# Designing a minibinder for a Knr4/Smi1-like protein

The target is a Knr4/Smi1-like domain-containing protein from Hymenobacter.

Target sequence: MNKLSELNDLWKKAKIRTVDTATEQQVSEFEATHNLIIPHDLRGYFVAVNGTDRLPDNEFYTFCTLEQFQPITKVLDAWKNGIPRHSDVLEKIGSPQNCFVFADYSIYLFAYAIRLYPTESAQNEVYAICGGEYRIIAKSFSEFIDLYLQQADELTFCLIA

Starting binder: SEPKKRIERMKRLTKMLYYFVKEGANVDEEKFLKLIDDLDDALEDIIENEGDEITEEDVEEFRELKNELIDEIEESLKRNQ

Computed backbone of the complex, before any changes:
């Protein structure tokens, strides 16, 4: 897709080395393991580019590989004694085991997660998380990528004002 | 302009990190040194490629904020000894 090619070019300019991409079989195994569906746009991301493997881009975002793609219940539990205390959001987001972290900004100042469903869904909510606060900033991975490519202010809502 | 917006985002990030560290965030020295290096690299990239679209005041304001962050990181590291 044109967005994925644009993303790859952006990360190449940031001197982020290309990671090994995921296979369709690996994505299917993830879906079977979690009993959740990876939407087509996110599937394309894992198969075509597969993140930055913990390397930050020029705007301080890191993006997860499929292997690093874990639920907020695991990832944000590590922040129960941190600042921001991201784990506070776990009581506010319904069914948090179905929301998976795919990116962070500036060493987890913000975390970004997408909600997955056990059947194909028209929308996959994308959460921006900062401490005990969150906002749903997009309804698909592709819409999030639009915001990211624009460096839209809603990505970092706590830094406004 | 995009370079102006980028340096403004960098200023806002630096301010938020400052308050984060000042509020007692655990400072991982290796990660924060990497972040400081990344901020420096980002500024150099703007100057080299888009220098005509930003002012010396933009650069000076950013460097002041970065220096305040560095000072606060050093204070945090002393408190954790």
């Amino acid at each position: 897709m044109n967005k994925l090619s644009e993303l790859n070019d952006l990360w190449k300019k940031a001197k982020i080395r290309t990671v090994d991409t995921a296979t369709e079989q690996q994505v299917s195994e993830f879906e079977a393991t979690h009993n959740l569906i990876i939407p087509h746009d996110l599937r394309g991301y894992f198969v075509a580019v597969n993140g930055t493997d913990r390397l930050p881009d020029n705007e301080f975002y890191t993006f997860c590989t499929l292997e690093q793609f874990q639920p907020i219940t695991k990832v944000l539990d590590a922040w129960k004694n941190g600042i921001p205390r991201h784990s506070d959001v776990l009581e506010k987001i319904g069914s948090p085991q179905n929301c998976f972290v795919f990116a962070d900004y500036s060493i987890y100042l913000f975390a970004y997660a997408i909600r997955l469903y056990p059947t194909e869904s028209a929308q996959n909510e994308v959460y921006a998380i900062c401490g005990g606060e969150y906002r749903i900033i997009a309804k698909s991975f592709s819409e999030f990528i639009d915001l990211y490519l624009q460096q839209a202010d809603e990505l970092t809502f706590c830094l406004i004002a | 302009s995009e370079p102006k917006k980028r340096i403004e985002r960098m200023k806002r990030l630096t301010k938020m990190l400052y308050y984060f560290v000042k509020e007692g965030a655990n400072v991982d020295e290796e990660k924060f040194l990497k972040l400081i290096d990344d901020l420096d690299d980002a500024l150099e990239d703007i100057i080299e490629n888009e220098g005509d679209e930003i002012t010396e005041e933009d650069v000076e304001e950013f460097r002041e904020l970065k220096n305040e962050l560095i000072d606060e990181i050093e204070e945090s590291l002393k408190r954790n000894q």

All structures and binding outcomes here are computed predictions, not measurements.

## 1. p.Arg12Asn and p.Leu17Ala

We try p.Arg12Asn with p.Leu17Ala in the binder's first helix; modeled binding drops sharply from the starting design, our baseline. Arg12 originally forms a salt bridge with target Asp153 and rests against target Leu159, while binder Leu17 only grazes the target. The mutant cannot be placed reliably. Losing the charge is a plausible cause, but neither mutation is tested alone.

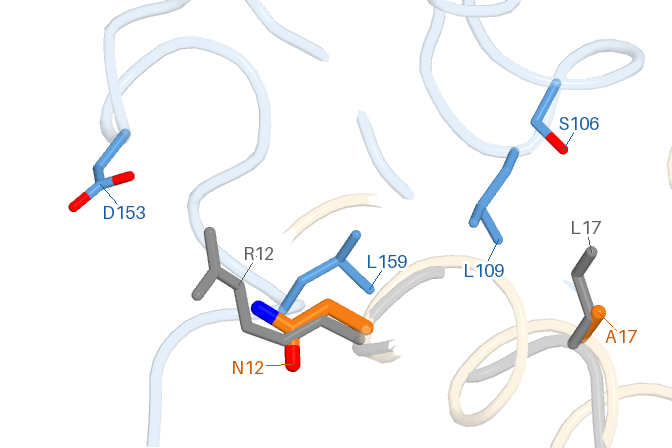
p.Arg12Asn and p.Leu17Ala are overlaid on the baseline pose near target Asp153 and Leu109, with old side chains gray, new ones orange and target residues blue. These views use one predicted model apiece and draw its polar contacts as dashes; the discussion ignores those that don't recur across predictions.

## 2. p.Glu23Ala and p.Phe32His

Modeled here are p.Glu23Ala and p.Phe32His, which appear to enhance binding. Binder position 23 skims target Ile83 before and after. In helix 2, His32 lies against target Ile107, whereas Phe32 has no consistent partner. Either this contact or removing a charge beside a hydrophobic residue may help. Both mutations enter the baseline.

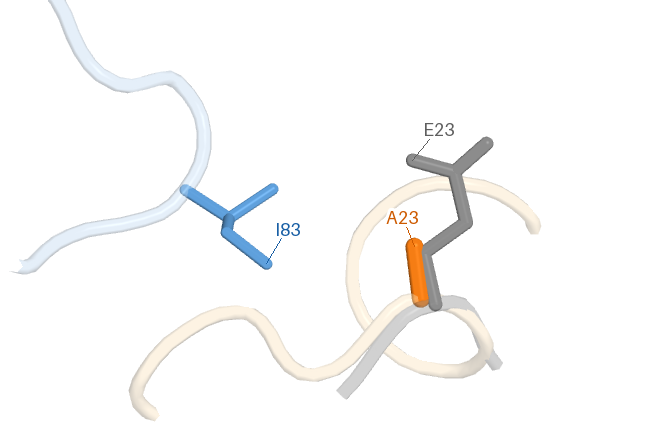
p.Glu23Ala is shown beside target Ile83.

## 3. p.Arg9Leu and p.Arg12Leu

After p.Arg9Leu and p.Arg12Leu, the binder is expected to show a large loss in affinity. In the baseline, Arg9 pairs with target Glu59 and touches target Gln151, while Arg12 now hydrogen-bonds to target Thr156. Leucine offers neither charge nor side-chain hydrogen bonds, which may explain why no convincing complex emerges.

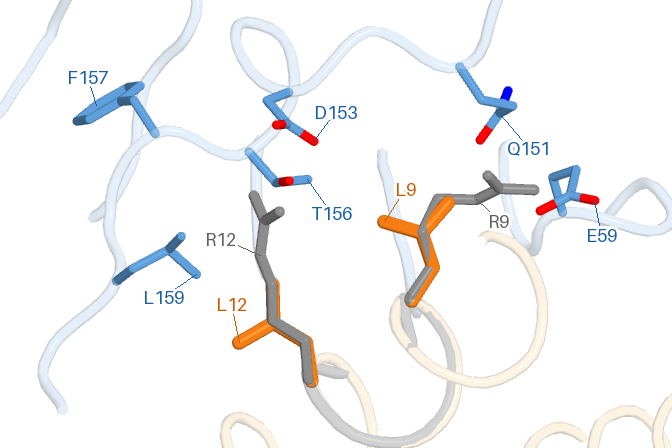
p.Arg9Leu and p.Arg12Leu are overlaid on the baseline pose near target Glu59 and Thr156.

## 4. p.Arg12Leu and p.Gly24Tyr

Predicted affinity for the p.Arg12Leu, p.Gly24Tyr mutant goes far down, and its placement is uncertain. Keeping binder Arg9 is not enough here. Leucine cannot reproduce Arg12's hydrogen bonds to target Thr156, and tyrosine may strain the binder loop where Gly24 brushes target Ile83.

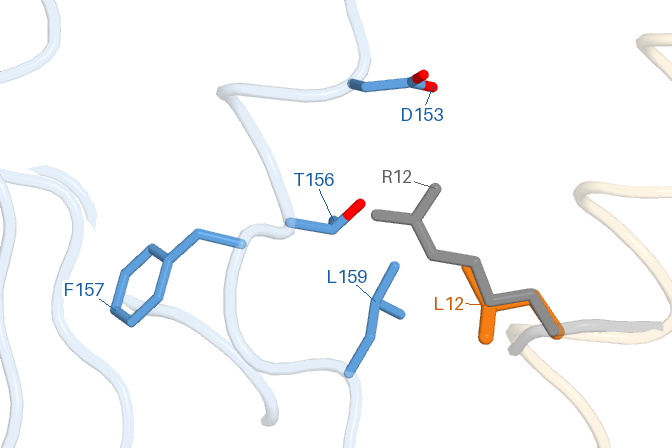
p.Arg12Leu is overlaid on the baseline pose near target Thr156 and Phe157.

## 5. p.Leu13Ala and p.Leu39Met

We try p.Leu13Ala with p.Leu39Met; modeled binding rises. In helix 1, Leu13 touches target Phe60, Tyr105 and Ser106, while Ala13 keeps only Tyr105. In helix 2, Met39 preserves leucine's contact with target Phe60. Binder Met10 now reaches that ring too, and Arg12 settles against target Phe157 and Cys158. A smaller residue 13 may let helix 1 seat better, though flexible methionine could also contribute. Both mutations join the baseline.

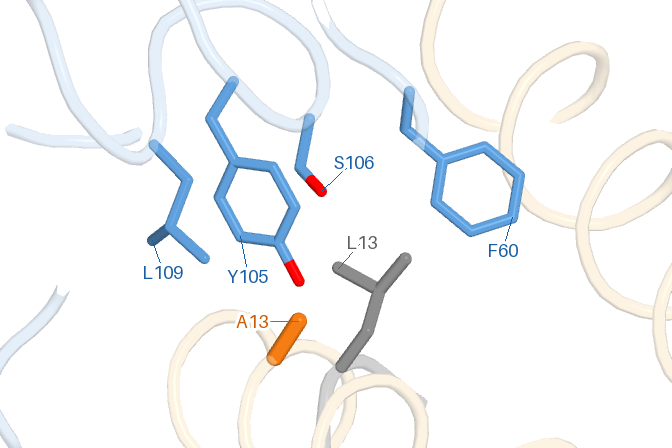
p.Leu13Ala is shown with target Phe60, Tyr105 and Ser106.

## 6. p.Leu33Phe and p.Ile73Val

This model carries p.Leu33Phe and p.Ile73Val, which appear to leave binding about the same. These positions, in helices 2 and 3, make no persistent target contact before or after, consistent with their tolerance. The baseline is kept.

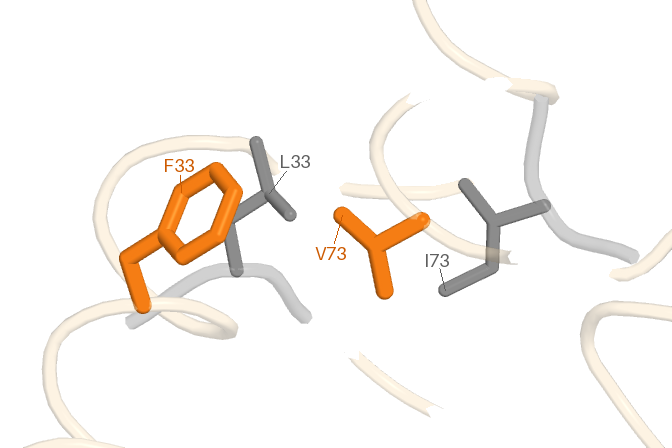
p.Leu33Phe and p.Ile73Val are shown, with no target residue near enough to draw.

## 7. p.Met16Gly and p.Met39Phe

After p.Met16Gly and p.Met39Phe, we expect a loss in affinity. Binder Met16 spreads across target Leu109, Phe110, Cys158, Leu159 and Ile160. Glycine all but vacates this hydrophobic patch and may loosen helix 1, where Arg9 and Arg12 also lose packing. Phe39 still meets target Phe60, so position 16 is the likelier cause.

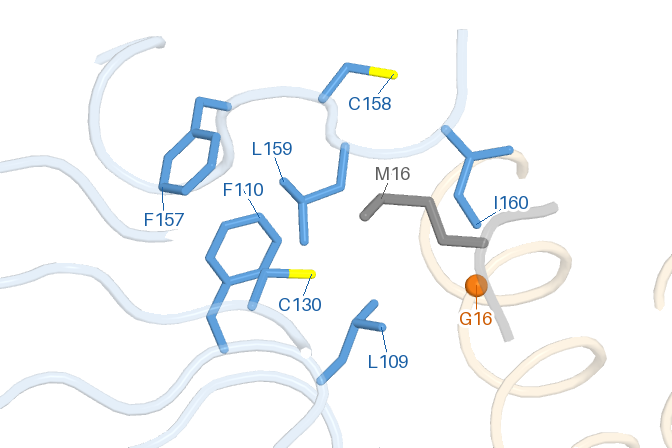
p.Met16Gly is shown with target Leu109, Phe110 and Cys158.

## 8. p.His32Asn and p.Asp38Glu

Predicted affinity for the p.His32Asn, p.Asp38Glu mutant falls steeply. In the baseline's second helix, His32 contacts target Ile107 and Asp38 contacts target Phe60. Asparagine lacks the ring and glutamate extends the charge outward, but without a dependable bound structure the cause stays unresolved.

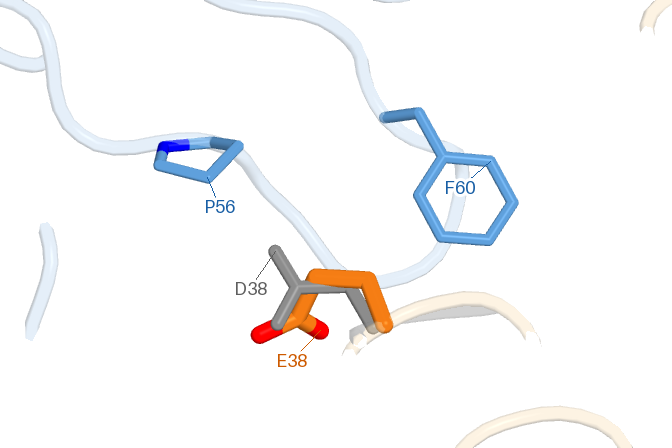
p.Asp38Glu is overlaid on the baseline pose near target Pro56 and Phe60.

## 9. p.Ala13Thr and p.Leu35Met

We try p.Ala13Thr with p.Leu35Met; computed binding drops greatly. Thr13 gains a hydrogen bond to target Tyr105 and contact with target Leu109. However, binder positions 35 and 38 both lose target Phe60, and Arg12 no longer rests on target Phe157. A new hydrogen bond apparently cannot offset disturbed packing.

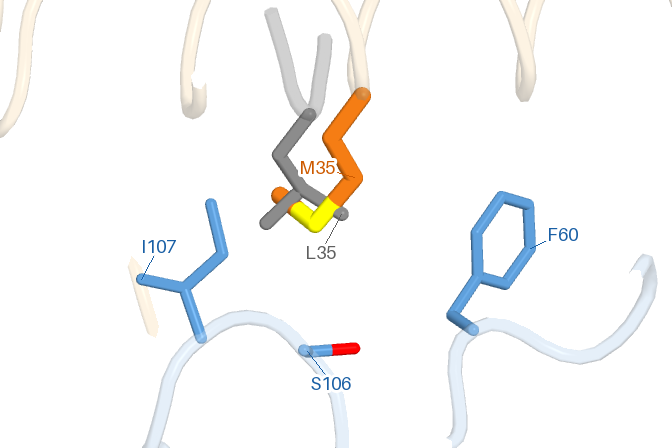
p.Leu35Met is shown with target Phe60, Ser106 and Ile107.

## 10. p.Tyr19Phe and p.Phe20Tyr

Modeled here are p.Tyr19Phe and p.Phe20Tyr, which appear to impair binding. Without its hydroxyl, binder residue 19 hardly reaches target Ile160. With one added, residue 20 gains target Pro84 but gives up target Cys130 and Leu159, suggesting that a polar tip fits that nonpolar site poorly. Binder Arg12 and Met16 also lose packing.

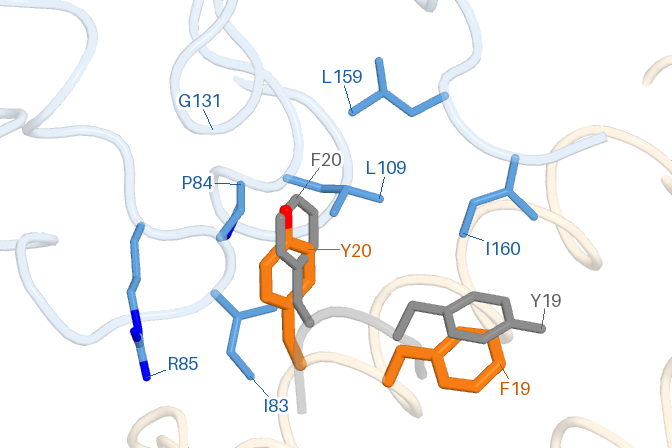
p.Tyr19Phe and p.Phe20Tyr are shown with target Pro84, Leu159 and Ile160.

## 11. p.Arg6Tyr and p.Phe20Asn

After p.Arg6Tyr and p.Phe20Asn, the binder shows a large predicted loss in affinity. Tyr6 keeps the hydrogen bond to target Asn58's backbone but lacks arginine's salt bridge to target Glu59. Small, polar Asn20 bonds to target Ile83's backbone but abandons target Leu109, Cys130 and Leu159. The binder shifts, and its new contacts elsewhere apparently fail to compensate.

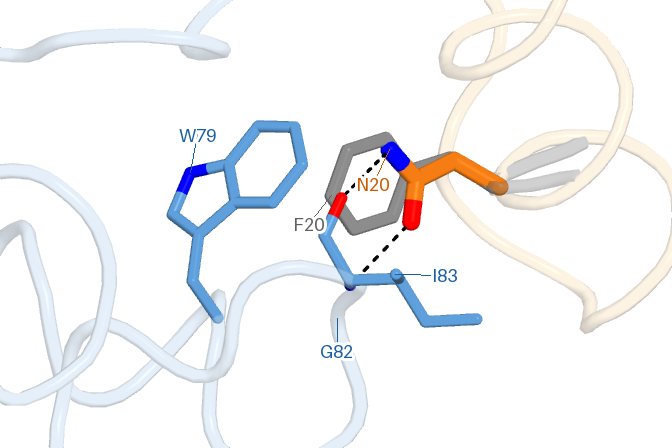
p.Phe20Asn is shown near target Gly82 and Ile83, with the old binder overlaid on the new pose.

## 12. p.Lys15Gln and p.Met16Phe

Predicted affinity for the p.Lys15Gln, p.Met16Phe mutant goes down. Binder position 15 loses only a glancing contact with target Ile160. Phe16 retains target Leu109 and Cys158 but loses the rest of methionine's patch. A rigid ring probably follows this surface less well than a flexible chain.

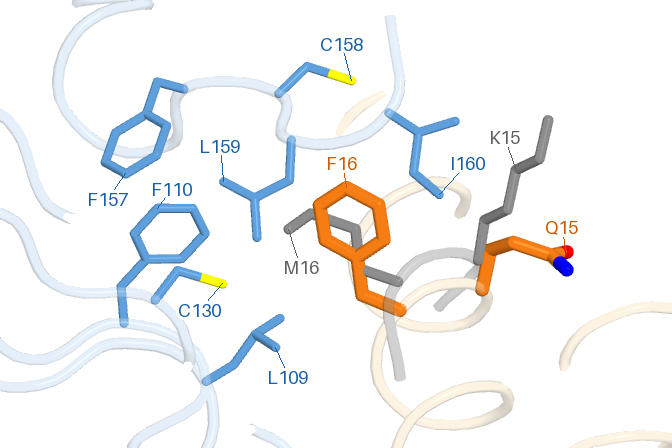
p.Lys15Gln and p.Met16Phe are shown with target Leu109, Cys158 and Ile160.

## 13. p.His32Phe and p.Met39Leu

We try p.His32Phe with p.Met39Leu; modeled binding drops sharply. His32 and Met39 contact target Ile107 and Phe60, respectively, and the mutant has no trustworthy placement. Both mutations restore starting residues, so context seems to matter: perhaps binder Ala13 needs these partners. The contacts cannot settle this.

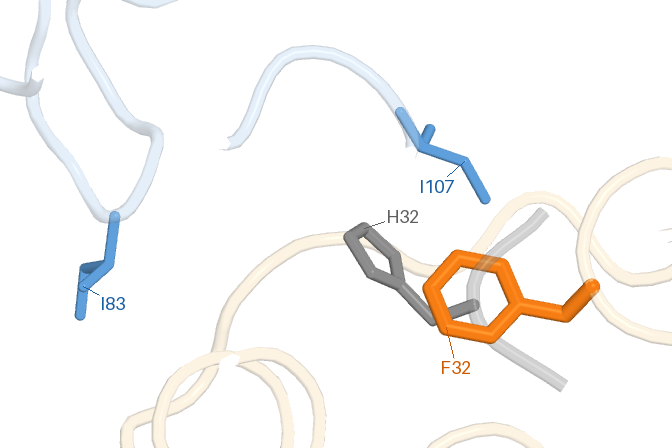
p.His32Phe is shown with target Ile83 and Ile107.

## 14. p.Leu17Phe and p.Leu35Ile

This model carries p.Leu17Phe and p.Leu35Ile, which appear to impair binding severely. Phe17 keeps target Leu109 and adds target Ile83 and Ser106, but Ile35 loses target Phe60, as Met35 does in mutant 9. Leucine's shape may be needed there, although crowding by the larger Phe17 is also possible.

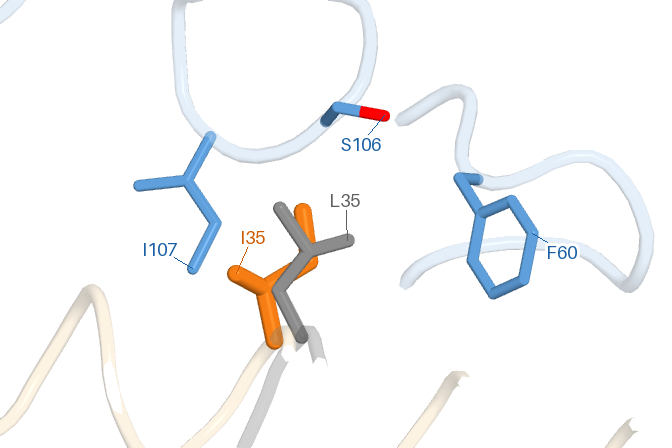
p.Leu35Ile is shown with target Phe60, Ser106 and Ile107.

## 15. p.Ala13Leu and p.Tyr19Ala

After p.Ala13Leu and p.Tyr19Ala, the binder is expected to lose affinity. Leu13 regains target Phe60 and Ser106, and Ala19 still touches target Ile160. Yet binder Arg12, Met16 and Leu17 all lose packing. This fits the idea that bulk at position 13 props helix 1 away, though removing tyrosine's ring may matter too.

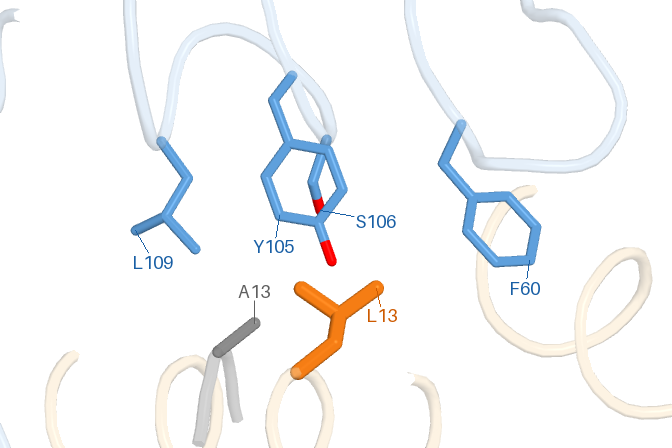
p.Ala13Leu is shown with target Phe60, Tyr105 and Ser106.

## 16. p.Arg12Gln and p.Phe20Leu

Predicted affinity for the p.Arg12Gln, p.Phe20Leu mutant goes far down. Gln12 loses arginine's hydrogen bond to target Phe157's backbone and its packing there, only brushing target Leu159. Leu20 merely grazes target Leu109. Both replacements seem too short to do their predecessors' work.

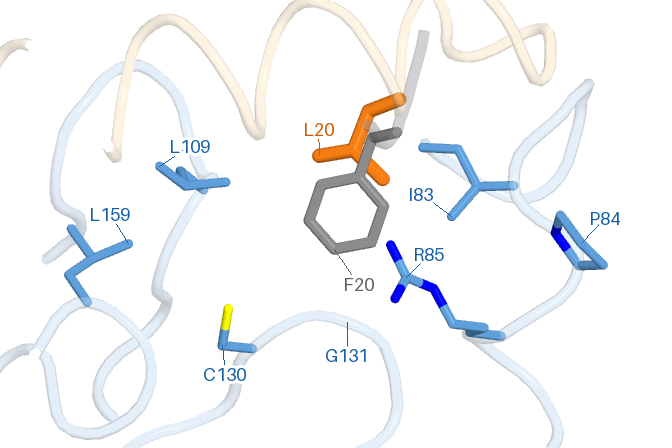
p.Phe20Leu is shown with target Ile83, Leu109, Cys130 and Leu159.

## What the predictions favor

The best design is mutant 5, which carries p.Leu13Ala, p.Glu23Ala, p.Phe32His and p.Leu39Met and is predicted to bind far better than the start.

Final binder: SEPKKRIERMKRATKMLYYFVKAGANVDEEKHLKLIDDMDDALEDIIENEGDEITEEDVEEFRELKNELIDEIEESLKRNQ

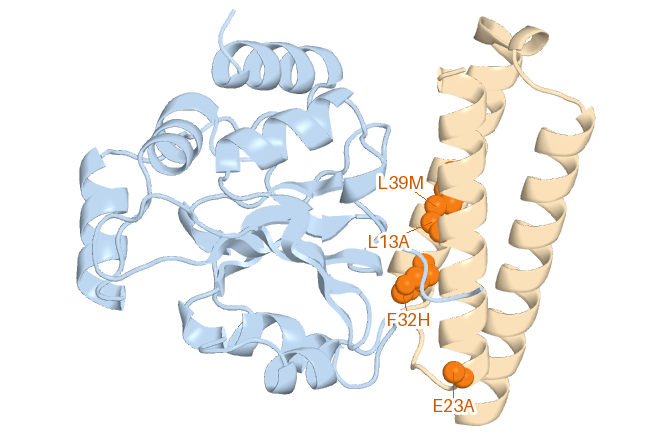
The final complex shows the target in pale blue, the binder in pale orange and the changed side chains as orange spheres.

Because mutations come in pairs, preferences at single positions are inferences. On binder helix 1, the predictions favor arginines at 6 and 9 beside target Glu59, and at 12 to reach the target backbone around Phe157. They favor small Ala13 against target Tyr105, with flexible Met16 and nonpolar, aromatic Phe20 covering the patch around target Leu109 and Leu159. On helix 2, they favor His32 against target Ile107, and Leu35, Asp38 and Met39 around target Phe60.

They argue against removing the arginines, enlarging residue 13, making residue 16 tiny or rigid, making residue 20 smaller or more polar, and reshaping Leu35, even when a mutant gains contacts elsewhere.